The target was ribosome maturation factor RimP.

Target sequence: MNSKKEIVSLIHDEFGKEEFLVSKANYNLIEVESDLWEFTIYFETKDSLSRVSELEEAISEPNPHFEATALLDKSSLNLNEGAVIEQVESWDENREENLSNVYYFEHASLENLKVEILKSDTEFIEALISGRTLINGSNGNKPDATVKTTPITFKKDKNLERSVM

Starting nanobody, numbered sequentially: QVQLVESGGGMVQPGGSLRLSCAASGFAVKKHYMSWVRRAPGKGPEWVSSITRKFGRELYADSVKGRFTISRDNAKNTLYLQMNSLKPEDTALYYCAKSTDEKGGVKIDWGQGTQVTVSS

Here is the predicted structure of the unmutated complex.
Amino acid sequence: MNSKKEIVSLIHDEFGKEEFLVSKANYNLIEVESDLWEFTIYFETKDSLSRVSELEEAISEPNPHFEATALLDKSSLNLNEGAVIEQVESWDENREENLSNVYYFEHASLENLKVEILKSDTEFIEALISGRTLINGSNGNKPDATVKTTPITFKKDKNLERSVM
Amino acid sequence: QVQLVESGGGMVQPGGSLRLSCAASGFAVKKHYMSWVRRAPGKGPEWVSSITRKFGRELYADSVKGRFTISRDNAKNTLYLQMNSLKPEDTALYYCAKSTDEKGGVKIDWGQGTQVTVSS
């Protein structure tokens, strides 16, 4: 039995930290073009461990959820233990979409994505996730919060499909 | 011309069900983060449910989880909200919303809304 908590923190630049328990975490790796792979992680949360009062007035208390994609080629395609995967800019000009998003009250890009692989096997990876996102919007459209996790175990999800581009 | 046309609202007794539809034109619903948002009398907008574009993951506000189901039919280019076990608190004008990614931000397009009234 494993009692280790999987937690994502939203660390607001202006008003403290929120923490949530991770409830579901998956990854997928799909070759979308010759020598171009999409490595996608996604995870949901189920309960807050802490929230900030500055967001309390918005509405119901949603639990954040995350979808993040890094584009890899053969030279960067490495999901082994110790690998570090980065995607600095979420916006993809060719697709006209953000590769990575946070869904909390609203939909916002996840910038400066970093995935640190701690453990890897054929069906799972364990990784640390970090990045920057926009939650409050008090400083325009610039990111105003840091996303940071404890180690999370992501199951490989073989059932997801991505539309051919 | 992006258009979102909501329908399926009406009056229903507590515990009843309704299915809302959002017919979309000018874009493909599968390519966008799509949401239902409601506005109750005298209150600001409240996010209800969303479906993600890439993997169709369904997200729900805690107040509707287990009672409401979001779905889409890509062939009909239509978003749905199945609402079961309705409560008086669910009375609101329900809007369909399309989120379009932009570099550095998001643009939101809204429909006109469809009224849901839950009363005994």

All structures and binding outcomes were computed predictions, and none was measured.

The first mutant was p.Phe55Leu + p.Asp101Ala + p.Glu102Asp. In the binder, Phe55 had rested against target Thr40 and Leu160, Asp101 had hydrogen-bonded to target His107 and the Asn98 backbone, and Glu102 had grazed target Trp91. It came out behind the starting baseline in the prediction. No reliable pose emerged, perhaps partly because alanine could not replace those hydrogen bonds.

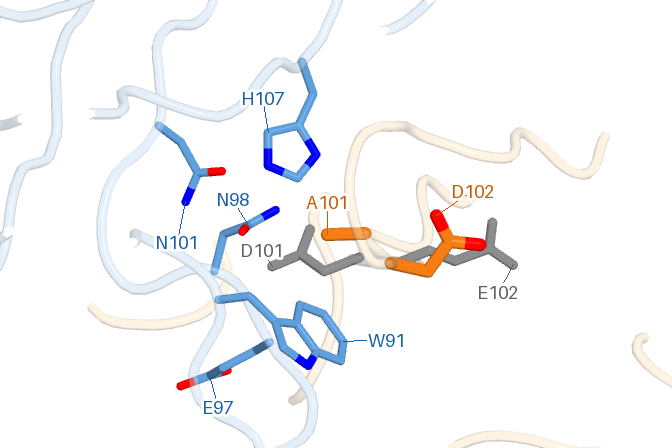
Substitutions p.Asp101Ala + p.Glu102Asp, with old side chains gray, new ones orange, and target Trp91, Asn98 and His107 blue. Each close-up shows one of several predicted models, with close polar atoms joined by dashes; the text goes by what most predictions agree on, which may be fewer bonds.

In p.Thr52Arg + p.Ser99Arg + p.Asp101Glu, the same aspartate changed alongside Thr52, which had brushed target Glu67, and Ser99, which had brushed target His107. The combination was predicted to be deleterious. Its placement was uncertain; two long arginines may have crowded the interface.

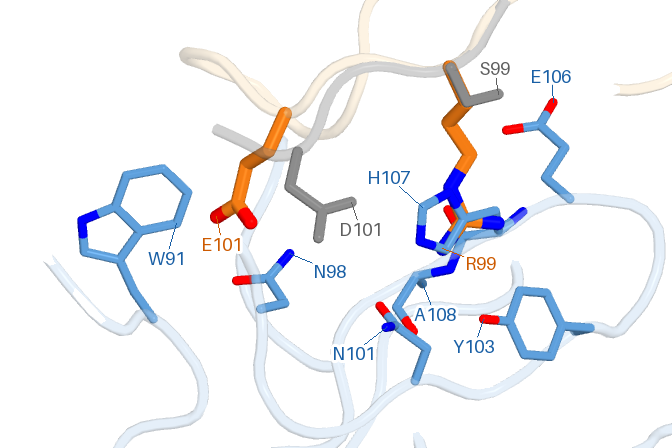
Substitutions p.Ser99Arg + p.Asp101Glu, overlaid on the earlier pose near target Asn98 and His107.

Next came p.Tyr33Phe + p.Thr52Gly + p.Gly104Ile. Tyr33 had leaned on target Tyr103 and His107, while Thr52 and Gly104 had just reached target Glu67 and Asn141, respectively. This was a poorer predicted binder, with no dependable pose to explain why.

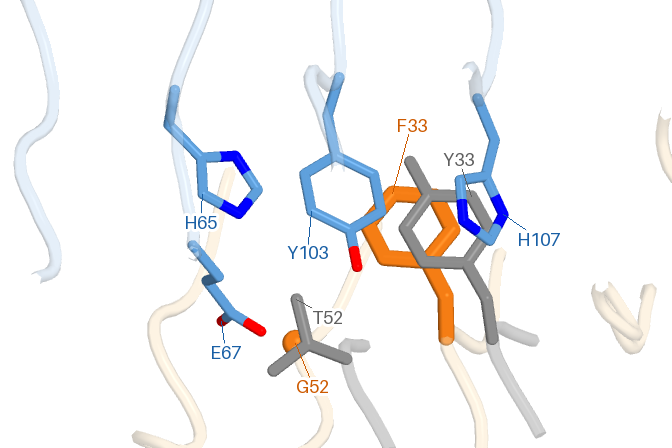
Substitutions p.Tyr33Phe + p.Thr52Gly beside target Glu67, Tyr103 and His107.

Mutant p.Tyr33Phe + p.Leu59Phe removed that tyrosine's hydroxyl again and enlarged a leucine lying against target His65. It was predicted to destabilize the complex. Its contacts were unresolved, and neither substitution could be singled out.

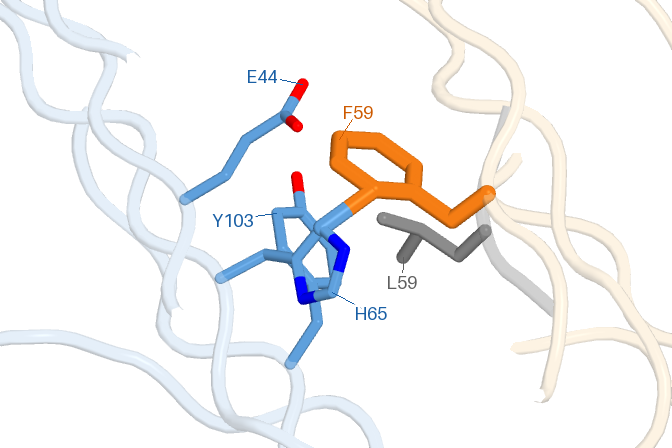
Substitution p.Leu59Phe near target Glu44, His65 and Tyr103.

The CDR3 pair p.Lys103Trp + p.Val106Gln replaced a lysine salt-bridged to target Glu89 and a valine touching target His107. The prediction put it behind the baseline. No convincing pose formed, possibly reflecting loss of the charge pair or the nonpolar contact.

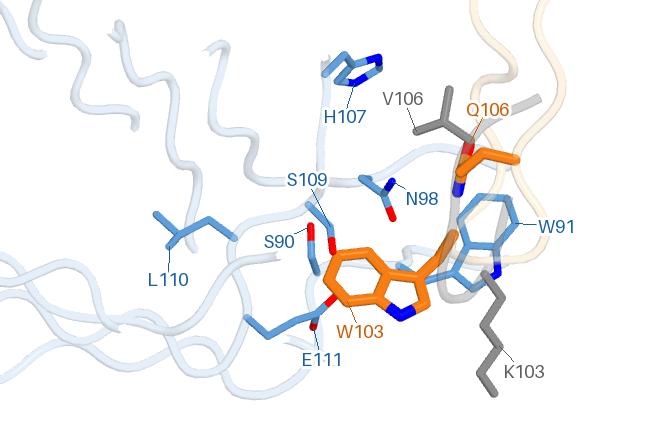
Substitutions p.Lys103Trp + p.Val106Gln, overlaid on the earlier pose near target Trp91 and His107.

With p.Lys30Asn + p.Asp101Ile + p.Lys103Tyr, the affected contacts were, respectively, a light touch on target Ser163, hydrogen bonds to target Asn98 and His107, and the bridge to target Glu89. The set was predicted to be deleterious. The model was too uncertain to suggest a cause.

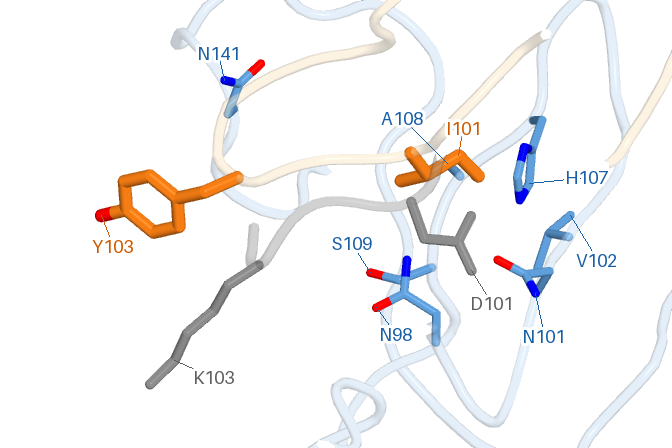
Substitutions p.Asp101Ile + p.Lys103Tyr, overlaid on the earlier pose near target Asn98 and His107.

Mutant p.Ser99Asp + p.Asp101Leu moved an acid along CDR3, where Ser99 had only skimmed target His107 and Asp101 had hydrogen-bonded to it. It was a far better predicted binder and became the baseline. Asp99 took over the histidine bond, and Leu101 settled against target Asn98, His107, Ala108 and Ser109. The pose shifted, bringing binder Arg53 and Lys54 onto target Glu67 while breaking bridges to target Glu44 and Glu89. Relocating the acid may have seated both loops better, though neither substitution was tested alone.

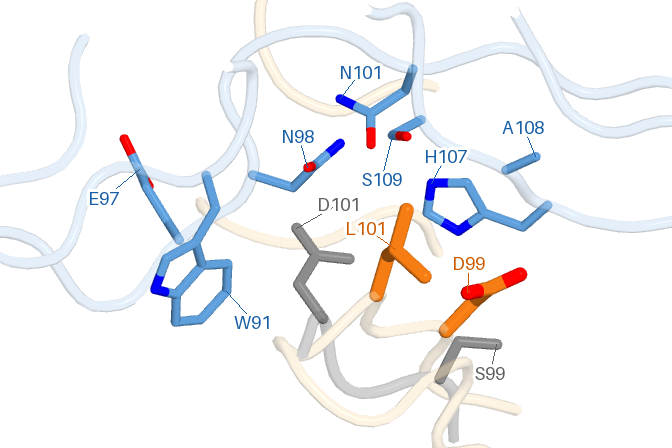
Substitutions p.Ser99Asp + p.Asp101Leu with target Asn98, His107, Ala108 and Ser109.

On this baseline, p.Tyr33Gln + p.Thr52Leu + p.Arg57Tyr altered a tyrosine hydrogen-bonded to target His65 and two residues touching target Tyr42. It came out behind in the prediction. Tyr57 gained hydrogen bonds to target Asn26 and Asp157, and Leu52 reached target His65, where Gln33 kept the bond but lost the packing. Losing the ring at 33 or adding bulk at 52 may have outweighed the gains.

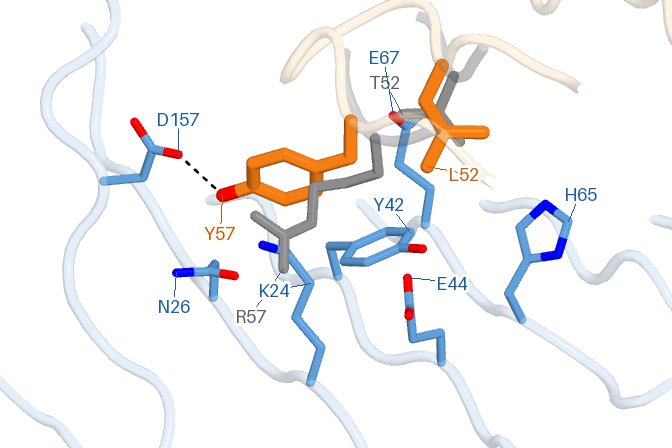
Substitutions p.Thr52Leu + p.Arg57Tyr among target Asn26, Tyr42, His65 and Asp157.

In p.Thr52Arg + p.Phe55Val, the threonine had contacted target Tyr42, and the phenylalanine had spanned a patch including target Asn28, Thr40 and Tyr42. The pair was predicted to be strongly deleterious. The binder could not be placed reliably; valine was plausibly too small, or arginine too large.

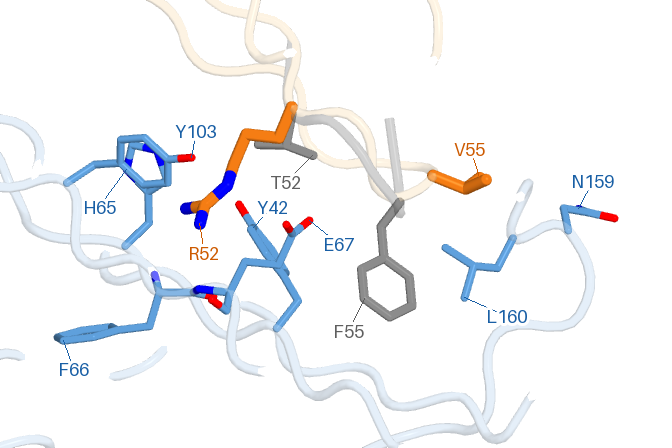
Substitutions p.Thr52Arg + p.Phe55Val, overlaid on the earlier pose near target Tyr42 and Glu67.

Mutant p.Lys31Asn + p.Thr52Ile changed residues resting on target Ser163 and Tyr42, respectively. It was a much poorer predicted binder and lacked a trustworthy pose. Threonine's compact shape and hydroxyl may both have mattered, but so might the lysine.

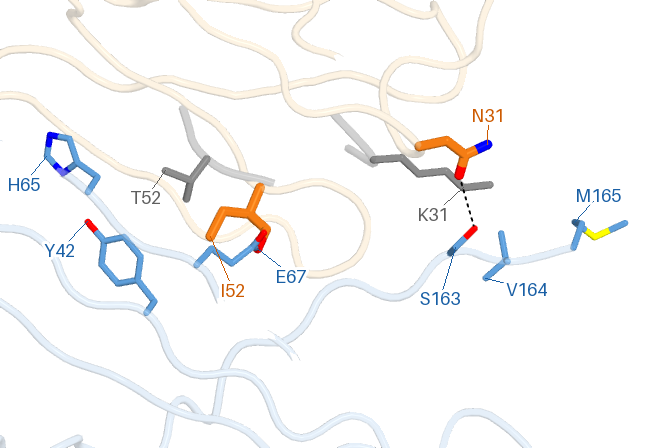
Substitutions p.Lys31Asn + p.Thr52Ile with target Tyr42, Glu67 and Ser163.

For p.Glu102Arg + p.Val106Leu, the old glutamate had scarcely met target Trp91, and the valine had sat against target His107. This mutant was predicted to destabilize the complex. Arg102 lay against the tryptophan, Leu106 kept the histidine contact, and binder Arg57 regained its bridge to target Glu44, so the contacts did not explain the decline.

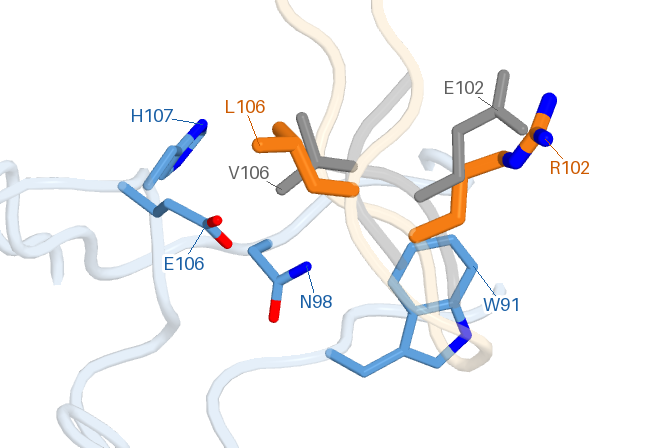
Substitutions p.Glu102Arg + p.Val106Leu beside target Trp91 and His107.

Then p.Leu59Thr + p.Glu102Ile exchanged the leucine on target His65 and the glutamate near target Trp91. It fell far behind in the prediction, with no settled pose. A shorter, more polar residue at 59 may have covered the histidine poorly.

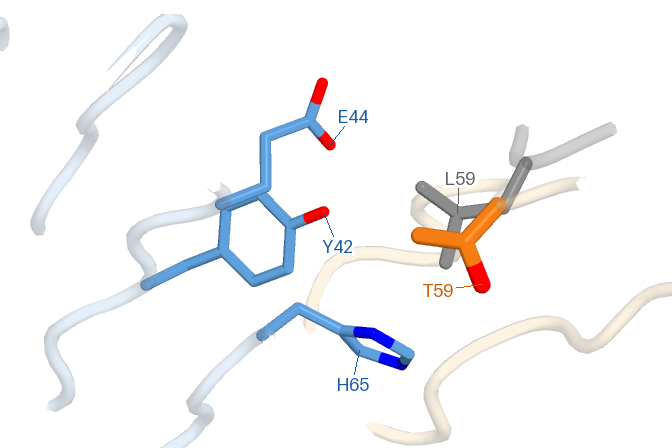
Substitution p.Leu59Thr near target Tyr42, Glu44 and His65.

Mutant p.Asp99Thr + p.Glu102Gly removed two acids, one hydrogen-bonded to target His107 and one grazing target Trp91. It was predicted to destabilize the complex severely. Its geometry was unresolved, but losing the histidine bond or loosening the loop with glycine could have been responsible.

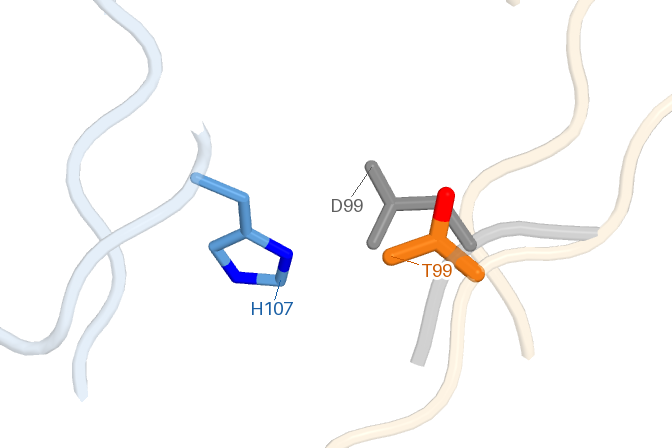
Substitution p.Asp99Thr, overlaid on the earlier pose beside target His107.

In p.Lys30Arg + p.Arg57Phe, Lys30 had brushed target Arg162, and Arg57 had lain on target Tyr42 near the like-charged target Lys24. The pair was predicted to be highly beneficial and was carried forward. Phe57 contacted target Lys24, Asn26, Tyr42, Asp157 and Arg162, and the backbone of binder Phe55 bonded to target Glu67. Since Arg30 only grazed target Val164, trading repulsion for aromatic packing at 57 seemed the likelier cause, although it was not isolated.

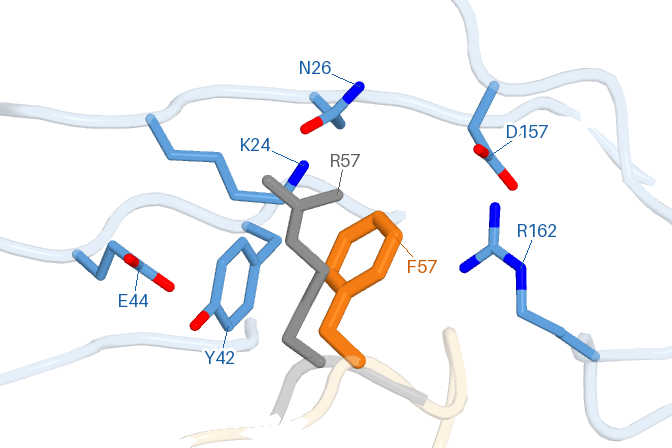
Substitution p.Arg57Phe among target Lys24, Asn26, Tyr42 and Asp157.

Next was p.Arg30Tyr + p.Lys54Val + p.Leu101Gln. Arg30 had skimmed target Val164, Lys54 had bridged to target Glu38 while close to target Arg95, and Leu101 had covered target Asn98 and His107. The mutant came out ahead in the prediction and became the baseline. Tyr30 made no lasting contact, Val54 stayed against target Thr40 and Glu67, and Gln101 hydrogen-bonded to target Asn98 and Asn101, as did binder Arg53. The added bonds and reduced repulsion may both have helped.

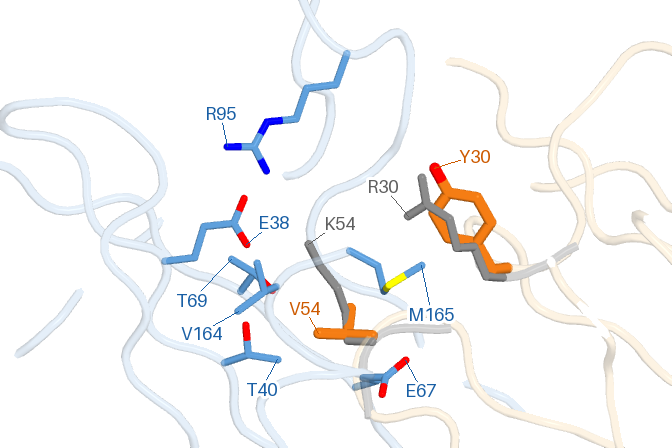
Substitutions p.Arg30Tyr + p.Lys54Val with target Glu38, Thr40, Glu67 and Arg95.

Mutant p.Val54Ser + p.Lys103Gly trimmed the valine on target Thr40 and Glu67 and the lysine on target Trp91. It was a far poorer predicted binder. No reliable arrangement was found, perhaps because both loops had lost packing surface.

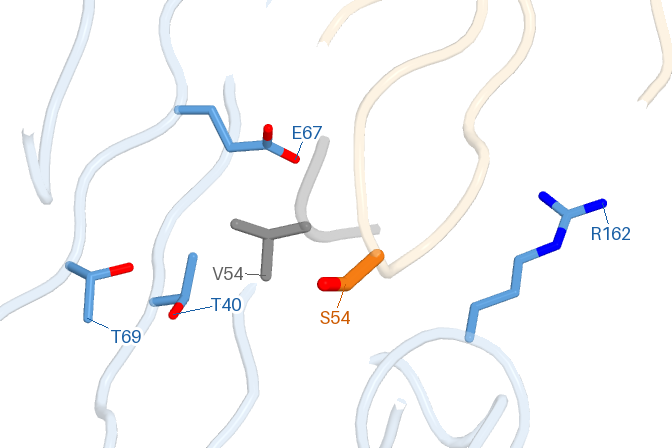
Substitution p.Val54Ser, overlaid on the earlier pose near target Thr40 and Glu67.

Before p.Phe55Trp + p.Leu59Pro + p.Gly105Ala, Phe55 had nestled among target Tyr27, Thr40, Tyr42 and Glu67, Leu59 had touched target His65, and the Gly105 backbone had bonded to target Asn98. The set was predicted to be strongly deleterious. Trp55 moved off target Tyr42 and Glu67 toward target Ile30, Pro59 retained the histidine contact, and Ala105 lost the bond. An oversized ring or altered backbone geometry could have spoiled the fit.

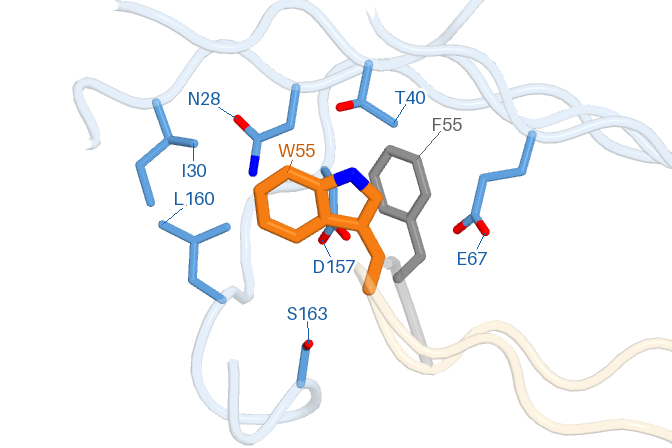
Substitution p.Phe55Trp with target Asn28, Ile30, Thr40 and Glu67.

In p.Tyr30Asp + p.Tyr33His + p.Phe57Tyr, Tyr30 had lacked a steady partner, Tyr33 had engaged target His65, Tyr103 and His107, and Phe57 had covered the patch around target Tyr42. The mutant was predicted to be roughly neutral, so the baseline stayed. His33 kept the bond to target His65 with less packing, and Tyr57 hydrogen-bonded to target Asp157. Gains and losses may have cancelled.

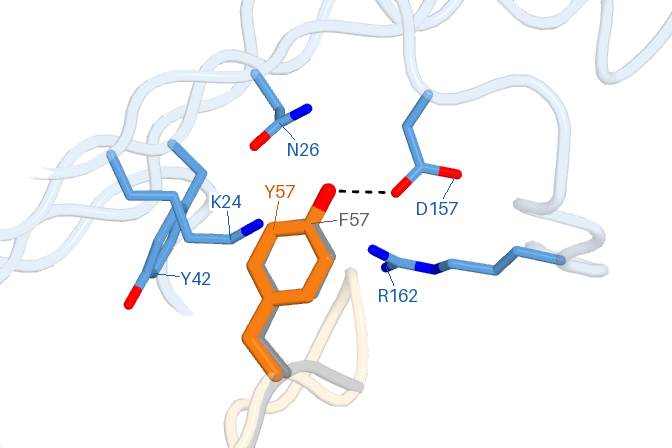
Substitution p.Phe57Tyr beside target Lys24, Asn26, Tyr42 and Asp157.

The best design overall, a far better predicted binder than the start, carried p.Lys30Tyr + p.Lys54Val + p.Arg57Phe + p.Ser99Asp + p.Asp101Gln.

Final sequence: QVQLVESGGGMVQPGGSLRLSCAASGFAVYKHYMSWVRRAPGKGPEWVSSITRVFGFELYADSVKGRFTISRDNAKNTLYLQMNSLKPEDTALYYCAKDTQEKGGVKIDWGQGTQVTVSS

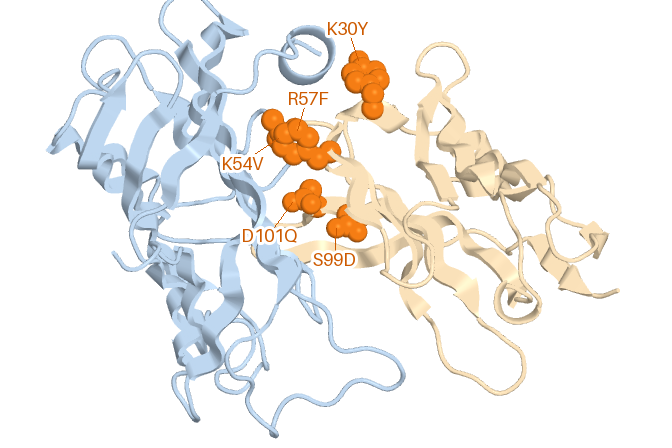
The final complex, with the target pale blue, the binder pale orange and side chains differing from the start as orange spheres.

The predictions favored a CDR2 that covered the target's strands around Thr40, Tyr42 and Glu67, using a small polar Thr52, a compact nonpolar Val54, Phe55 and an uncharged aromatic at 57, with Arg53 bridging to target Glu97. Beside it, binder Tyr33 and Leu59 held target His65. In CDR3, they favored Asp99 facing target His107 and a neutral hydrogen-bonding Gln101 facing target Asn98 and Asn101. Changes to avoid, all inferred from combined substitutions, were replacing Thr52 or Leu59, resizing Phe55, removing the acid at 99, trimming 54 and 103 together, and placing positive charge beside target Lys24.